A flat face of β-strands poses a hard chemical problem for a binder: with no deep pocket to fill, it must cover exposed nonpolar groups while accommodating the charges scattered among them. The target here was a fibronectin type-III domain-containing protein from Lentimicrobium sp., and the binder was a nanobody. All structures and binding effects described are model predictions, and experiments might show something different.

Target sequence: MTGKAASLPVIDDVDVVIDGGTATISANITPGNASTIVGLQHGATNEYGTDTRSEESPLSGYETVRDEWEITGLLPGTYHYMIYATNALGTAETEDLTFEII

Starting nanobody: QVQLVESGGGLVRPGGSLRLSCAASGSISSFYFVGWYRQAPGKQRELVARIFIGGHINYADSVKGRFTISRDNAKNAVYLQMNSLKPEDTAVYYCNALSSSDDGPEYWGQGTQVTVSS

In silico complex, binder last:
Amino acid sequence: MTGKAASLPVIDDVDVVIDGGTATISANITPGNASTIVGLQHGATNEYGTDTRSEESPLSGYETVRDEWEITGLLPGTYHYMIYATNALGTAETEDLTFEII
Amino acid sequence: QVQLVESGGGLVRPGGSLRLSCAASGSISSFYFVGWYRQAPGKQRELVARIFIGGHINYADSVKGRFTISRDNAKNAVYLQMNSLKPEDTAVYYCNALSSSDDGPEYWGQGTQVTVSS
Repeated sequence: MTGKAASLPVIDDVDVVIDGGTATISANITPGNASTIVGLQHGATNEYGTDTRSEESPLSGYETVRDEWEITGLLPGTYHYMIYATNALGTAETEDLTFEII
Repeated sequence: QVQLVESGGGLVRPGGSLRLSCAASGSISSFYFVGWYRQAPGKQRELVARIFIGGHINYADSVKGRFTISRDNAKNAVYLQMNSLKPEDTAVYYCNALSSSDDGPEYWGQGTQVTVSS
């Protein structure tokens, strides 16, 4: 098929893997056939504090890509994060999400 | 290279208002986002408000209803109207933008101090 239209980015299949003081956050990003920047906001509160662009940004085309972020050196506690993906058509973002370091 | 310069900070009593301005030396209409972060002493820098290229606006929960971000693409300026200020809003406020070019750098201003004190 030719002439595929651009669309809003899609974020799905968000996952977190904890290993000691390290959290690995990952998600599927579908850029929607438009140049798409992806990032993770995270921190100890729902106001976050750190914004980390994915290494694969910007994405293009319509193939889904698995983006991943590693956060190390975390002390025990509850942490918050949100993933965003934005292109010229608009922005997709997750809700505020949490994970625990024990 | 784009430069971002903040202005409008100052000392204000609780309940007061301030309007921050961020002047950009280049076009802001081509950035993925432009916005404001703040950092209080001893705390991590946090997002306050951001406008994405498609027009979506994101506010920190702590400022929703009190702060309003806007932009003027013709003047390459971004504004933050801060109403009902609280001592907890005391921080250095930074203008921030992300270029839409491949692997474009994030740009940061040098910051403007906002102090809310009774």

Residues are numbered sequentially along each chain, not by an antibody scheme. Each variant carried one mutation and was compared with the incumbent, the best design up to that point.

The first mutation, I53->S in the nanobody's CDR2, replaced an isoleucine that grazed target N87 and A88. Predicted affinity fell. The variant could not be placed reliably on the target, but a small polar serine may have given up useful nonpolar cover.

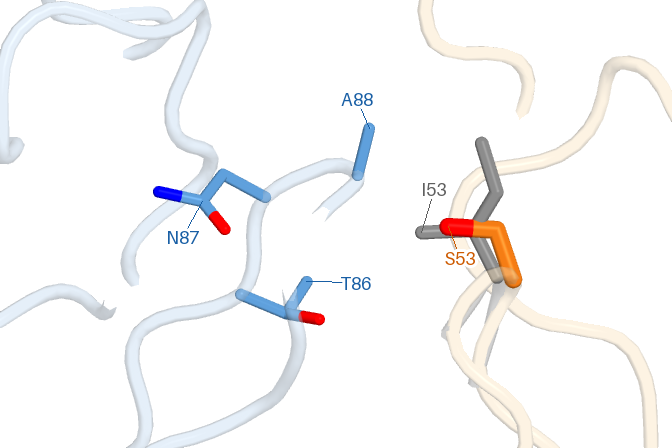
I53->S laid onto the earlier pose near target T86, N87 and A88, with the old side chain gray, the new one orange and target residues blue. Here and below, any dashes link polar atoms that lie close in one sampled model; the description keeps to bonds found in a majority of the models.

In CDR3, D102->W changed an aspartate that had no consistent partner on the target. This was predicted to weaken binding. No dependable pose emerged, and the contacts do not explain the loss.

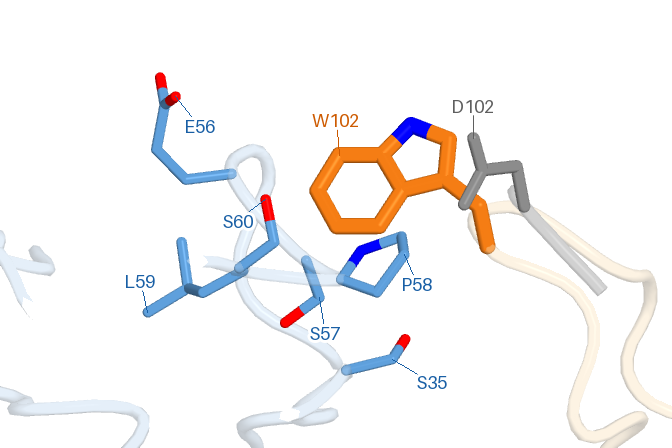
D102->W laid onto the earlier pose near target S35 and E56 through S60.

G54->W put a large ring on a CDR2 glycine that brushed target N87 and A88. The predicted effect was negative. With the binding mode uncertain, crowding or the loss of glycine's backbone freedom are only possible causes.

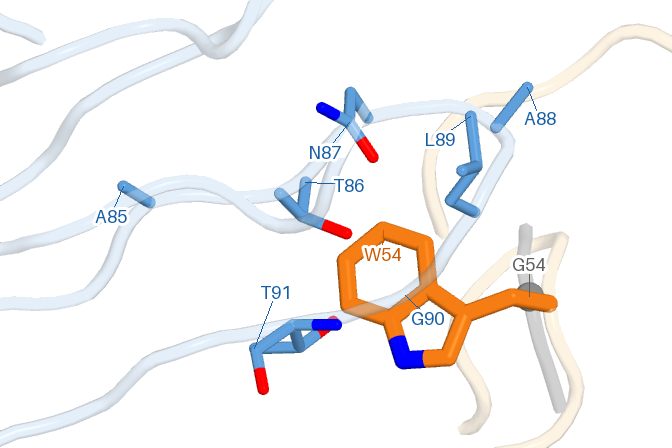
G54->W laid onto the earlier pose beside target A85 through T91.

R50 in CDR2 formed a salt bridge with target D51, and R50->N shortened and neutralized it. Predicted affinity dropped. The modelled complex was unreliable, but asparagine has neither the charge nor the reach to reproduce that pairing.

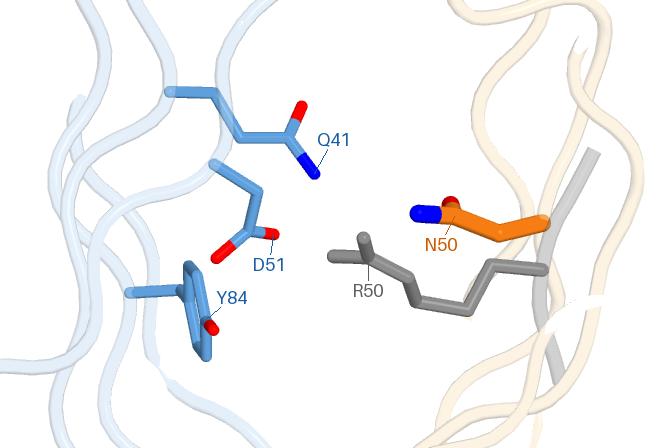
R50->N with target Q41, D51 and Y84.

G54->F tried a smaller ring at the glycine next to target N87 and A88. It was predicted to weaken binding and gave no trustworthy pose. Together with the tryptophan result, this suggested that the turn tolerated bulk poorly or needed glycine's flexibility.

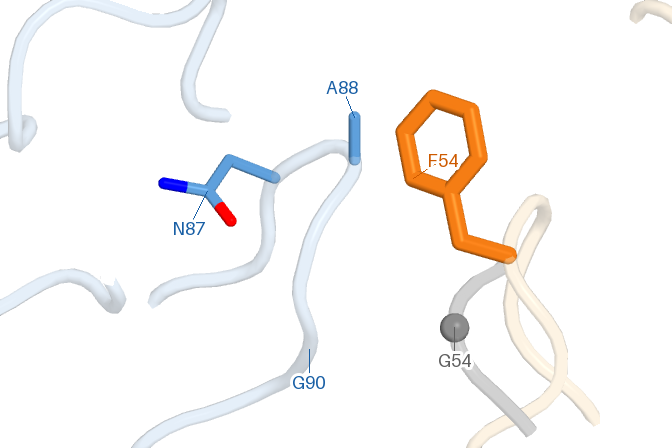
G54->F beside target N87, A88 and G90.

N58->D added a negative charge in CDR2, where the asparagine had lightly touched target Q41, M82 and E93. Predicted affinity rose sharply, and this variant became the incumbent. The aspartate sat near target E93, a like-charge pairing that does not explain the gain. Elsewhere, binder H56 now packed against E93, binder A60 met target E47, and binder S62 gained a backbone hydrogen bond to E47, while binder G104 lost its own to target R53. The benefit may have come from this resettling of the interface.

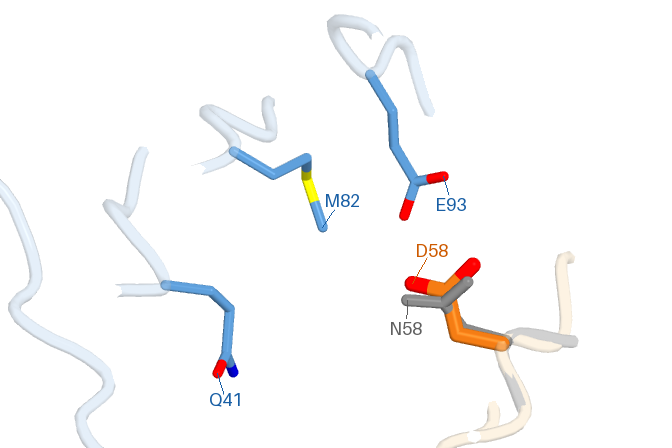
N58->D with target Q41, M82 and E93.

In CDR1, Y32 hydrogen-bonded to target S35 and lay against target I37. Y32->V had a strongly negative predicted effect. No clear pose remained; valine is nonpolar, but lacks both the hydroxyl and the length of tyrosine.

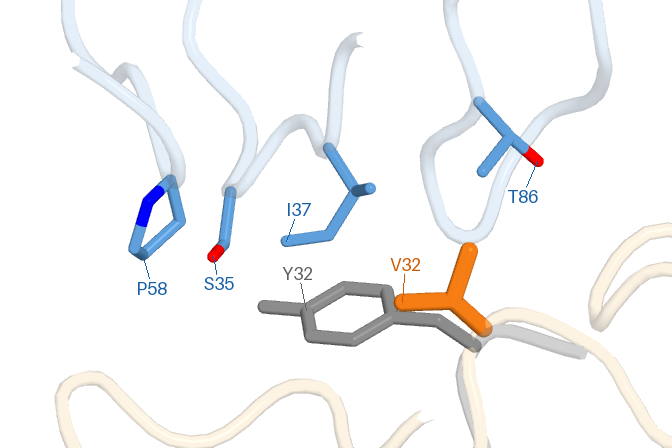
Y32->V laid onto the earlier pose near target S35, I37, P58 and T86.

E106->K reversed a CDR3 charge that lay close to the similarly charged target D51. Predicted affinity fell steeply, and the docking became uncertain. Relieving an apparent repulsion did not pay, perhaps because the glutamate also suited the nearby positive R53 of the target.

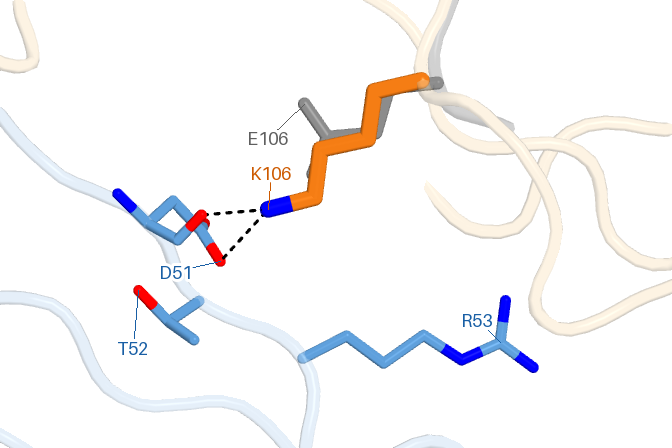
E106->K with target D51, T52 and R53.

F33->Q exchanged a CDR1 ring, in faint contact with target D51 and Y84, for a polar amide. It was predicted to weaken binding greatly. The pose was unresolved, though the ring may have supported neighbouring side chains more than its light contacts suggested.

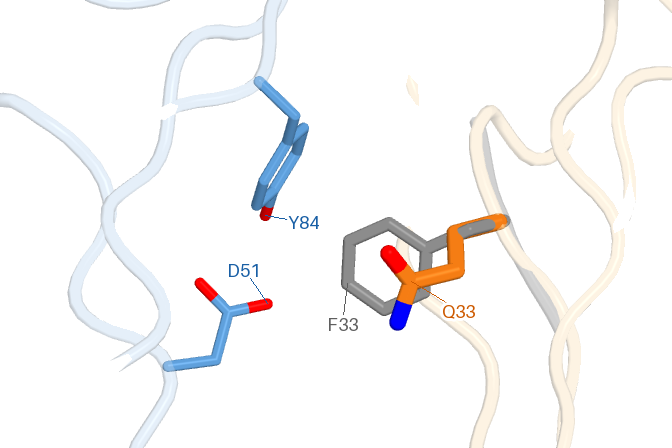
F33->Q laid onto the earlier pose near target D51 and Y84.

E106->Y offered a neutral aromatic in place of the glutamate near target D51. The predicted effect was strongly negative, with no credible pose. Since lysine and tyrosine both fared badly, losing the carboxylate was the simplest shared explanation.

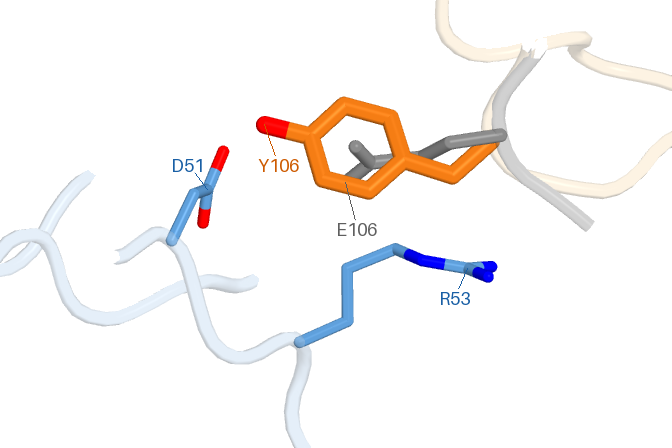
E106->Y laid onto the earlier pose near target D51 and R53.

Y32->M placed a flexible nonpolar chain where tyrosine had engaged target S35 and I37. A large fall in predicted affinity followed. The complex was poorly defined, and greater reach than valine's apparently could not replace the ring and hydroxyl.

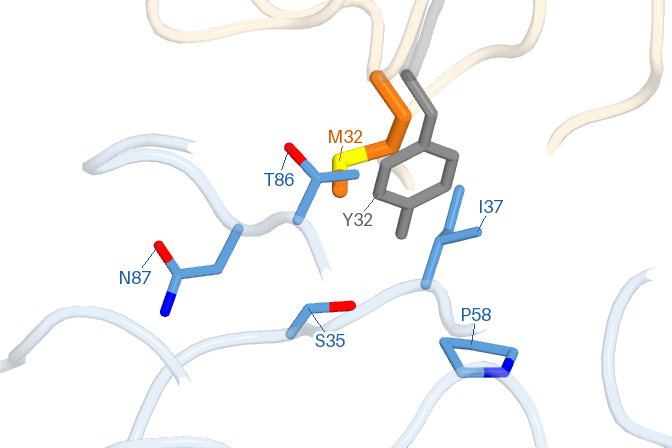
Y32->M with target S35, I37, P58, T86 and N87.

L98->V shortened a CDR3 leucine that rested on target I37 and R53. This was predicted to weaken binding substantially. Valine kept R53 but no longer reached I37. Binder F33 and R50 gained packing against target Y84, and binder E106 moved away from target D51, yet these shifts did not compensate, probably because I37 was left less well covered.

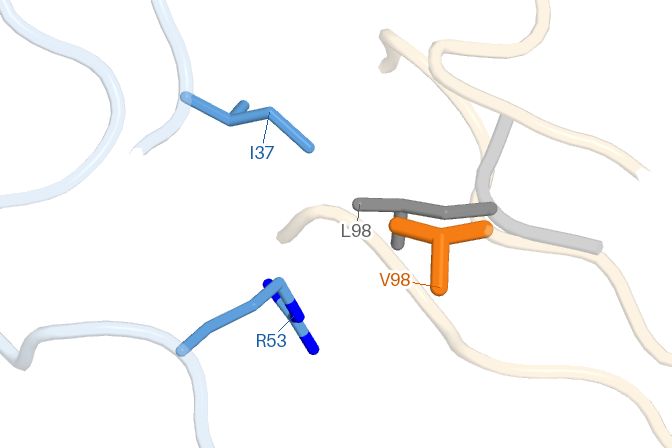
L98->V with target I37 and R53.

Y32->T substituted a short hydroxyl-bearing side chain for the tyrosine on target S35 and I37. Predicted affinity fell a long way, and no convincing pose was found. A hydroxyl so close to the backbone presumably could not do the same job.

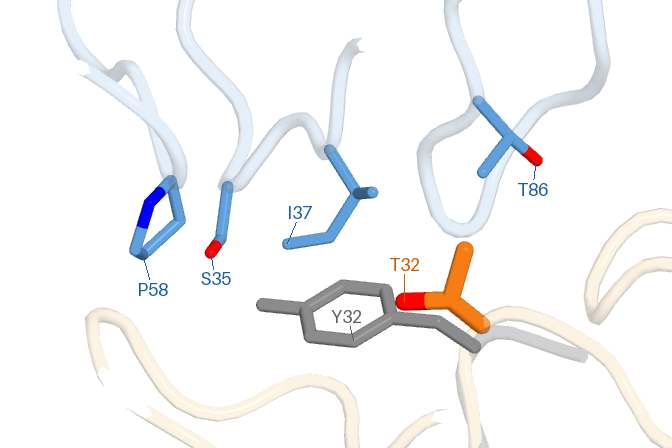
Y32->T laid onto the earlier pose near target S35, I37, P58 and T86.

F52 in CDR2 lay across target Y84, T86 and T91. For F52->M, the predicted effect was large and negative. The variant's placement was doubtful, but a flexible chain would plausibly cover this patch less well than a flat ring.

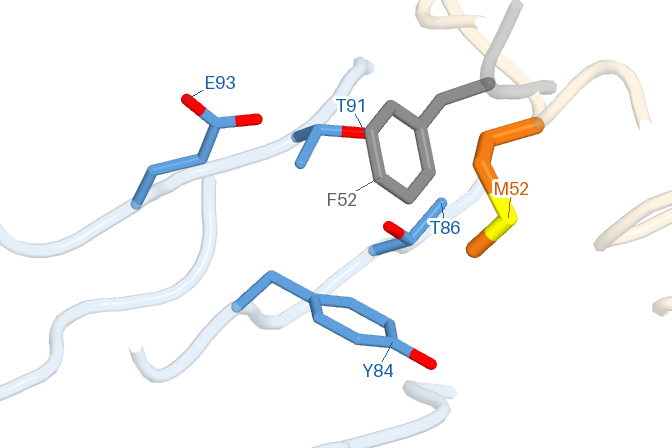
F52->M with target Y84, T86, T91 and E93.

G104->M added a side chain to a CDR3 glycine that now only skimmed target R53. It was predicted to strengthen binding greatly and joined D58 in the new incumbent. Methionine packed against S57 and P58 in a target loop, likely adding nonpolar contact that glycine could not supply. Binder F33 took up contact with target I37 as binder L98 relinquished it, and binder E106 left the vicinity of target D51.

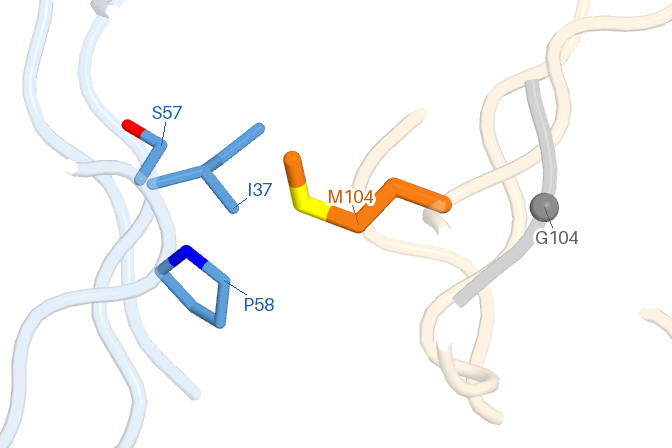
G104->M with target I37, S57 and P58.

F52->Y added a hydroxyl to the ring covering target Y84, T86 and T91. Predicted affinity was essentially unchanged, so the incumbent kept phenylalanine. Tyrosine made the same contacts, suggesting that the ring mattered and the hydroxyl added little.

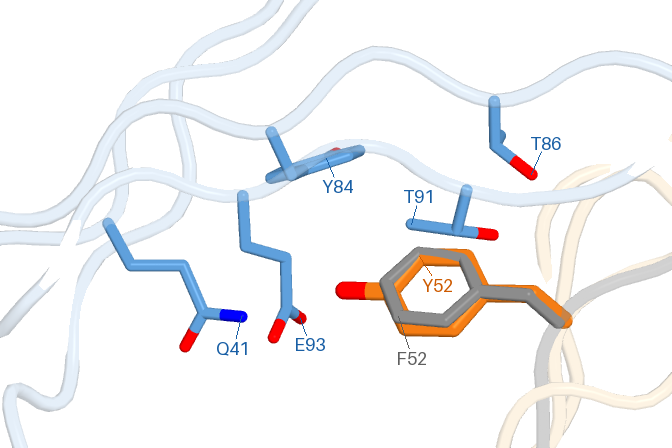
F52->Y with target Q41, Y84, T86, T91 and E93.

D58->Y replaced the binder aspartate that sat near the negative charge of target E93. Predicted affinity rose, and this became the incumbent. The tyrosine packed on target M82, and framework L47 gained contact with target Q41, although binder S62 lost its backbone hydrogen bond to target E47. Exchanging a like-charge pairing for ring-on-methionine packing was a plausible reason, and showed that the earlier gain had not exhausted this position.

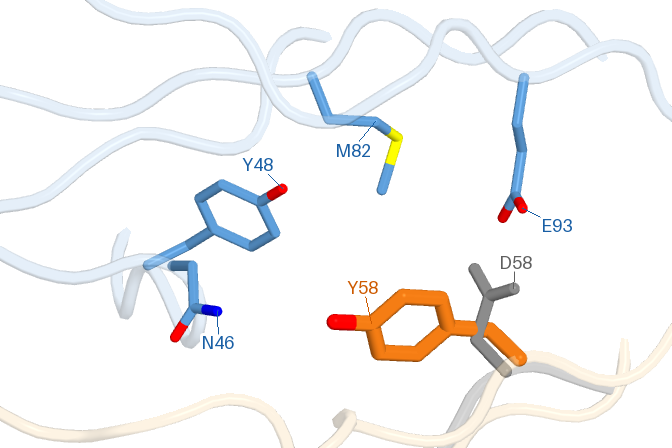
D58->Y with target N46, Y48, M82 and E93.

Y32->R brought a long, charged hydrogen-bond donor to the site facing target S35 and I37. It was predicted to weaken binding severely, leaving no reliable pose. All the substitutions tried here pointed to a need for tyrosine's shape and chemistry, though none separated the ring's contribution from the hydroxyl's.

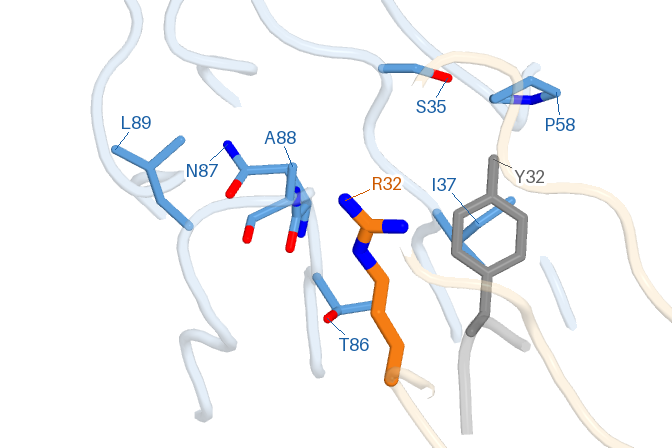
Y32->R with target S35, I37, P58 and T86 through L89.

The best design overall carried N58->Y, reached by way of aspartate, and G104->M. Its predicted affinity was far above that of the starting nanobody, and its interface was modelled with confidence.

Final nanobody: QVQLVESGGGLVRPGGSLRLSCAASGSISSFYFVGWYRQAPGKQRELVARIFIGGHIYYADSVKGRFTISRDNAKNAVYLQMNSLKPEDTAVYYCNALSSSDDMPEYWGQGTQVTVSS

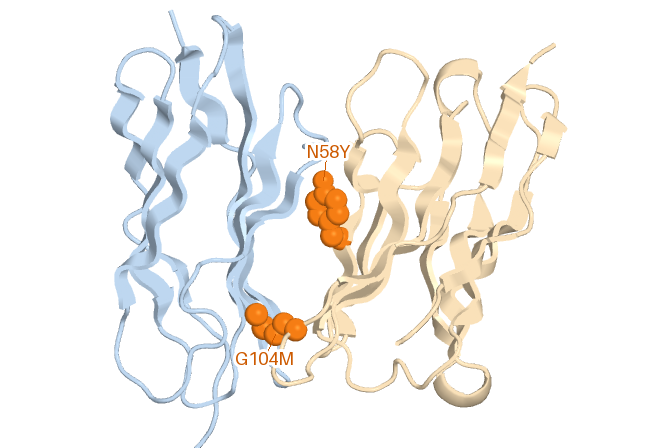
The final complex, with the target pale blue, the binder pale orange and the side chains that differ from the start as orange spheres.

On this target, the predictions favor aromatic cover across the strands: binder Y32 on target S35 and I37, binder F33 on target I37 and Y84, phenylalanine or tyrosine at binder position 52 over target Y84, T86 and T91, and binder Y58 on target M82. They also favor nonpolar side chains with enough reach, namely binder M104 against the target's S57 and P58, binder L98 against target R53, and binder I53 against target N87.

Charge pairing completed the modelled interface, with binder R50 bridging to target D51 and binder E106 to target R53. Framework residues also met target Q41, E47 and G49, including a salt bridge from binder R38 to E47, but none of them was mutated. The predictions argue against large rings at binder positions 54 and 102, against shortening L98 or I53, against replacing the rings at 32, 33 and 52 with non-aromatic side chains, and against removing the charge of R50 or E106, even when one neighbouring target charge looks repulsive.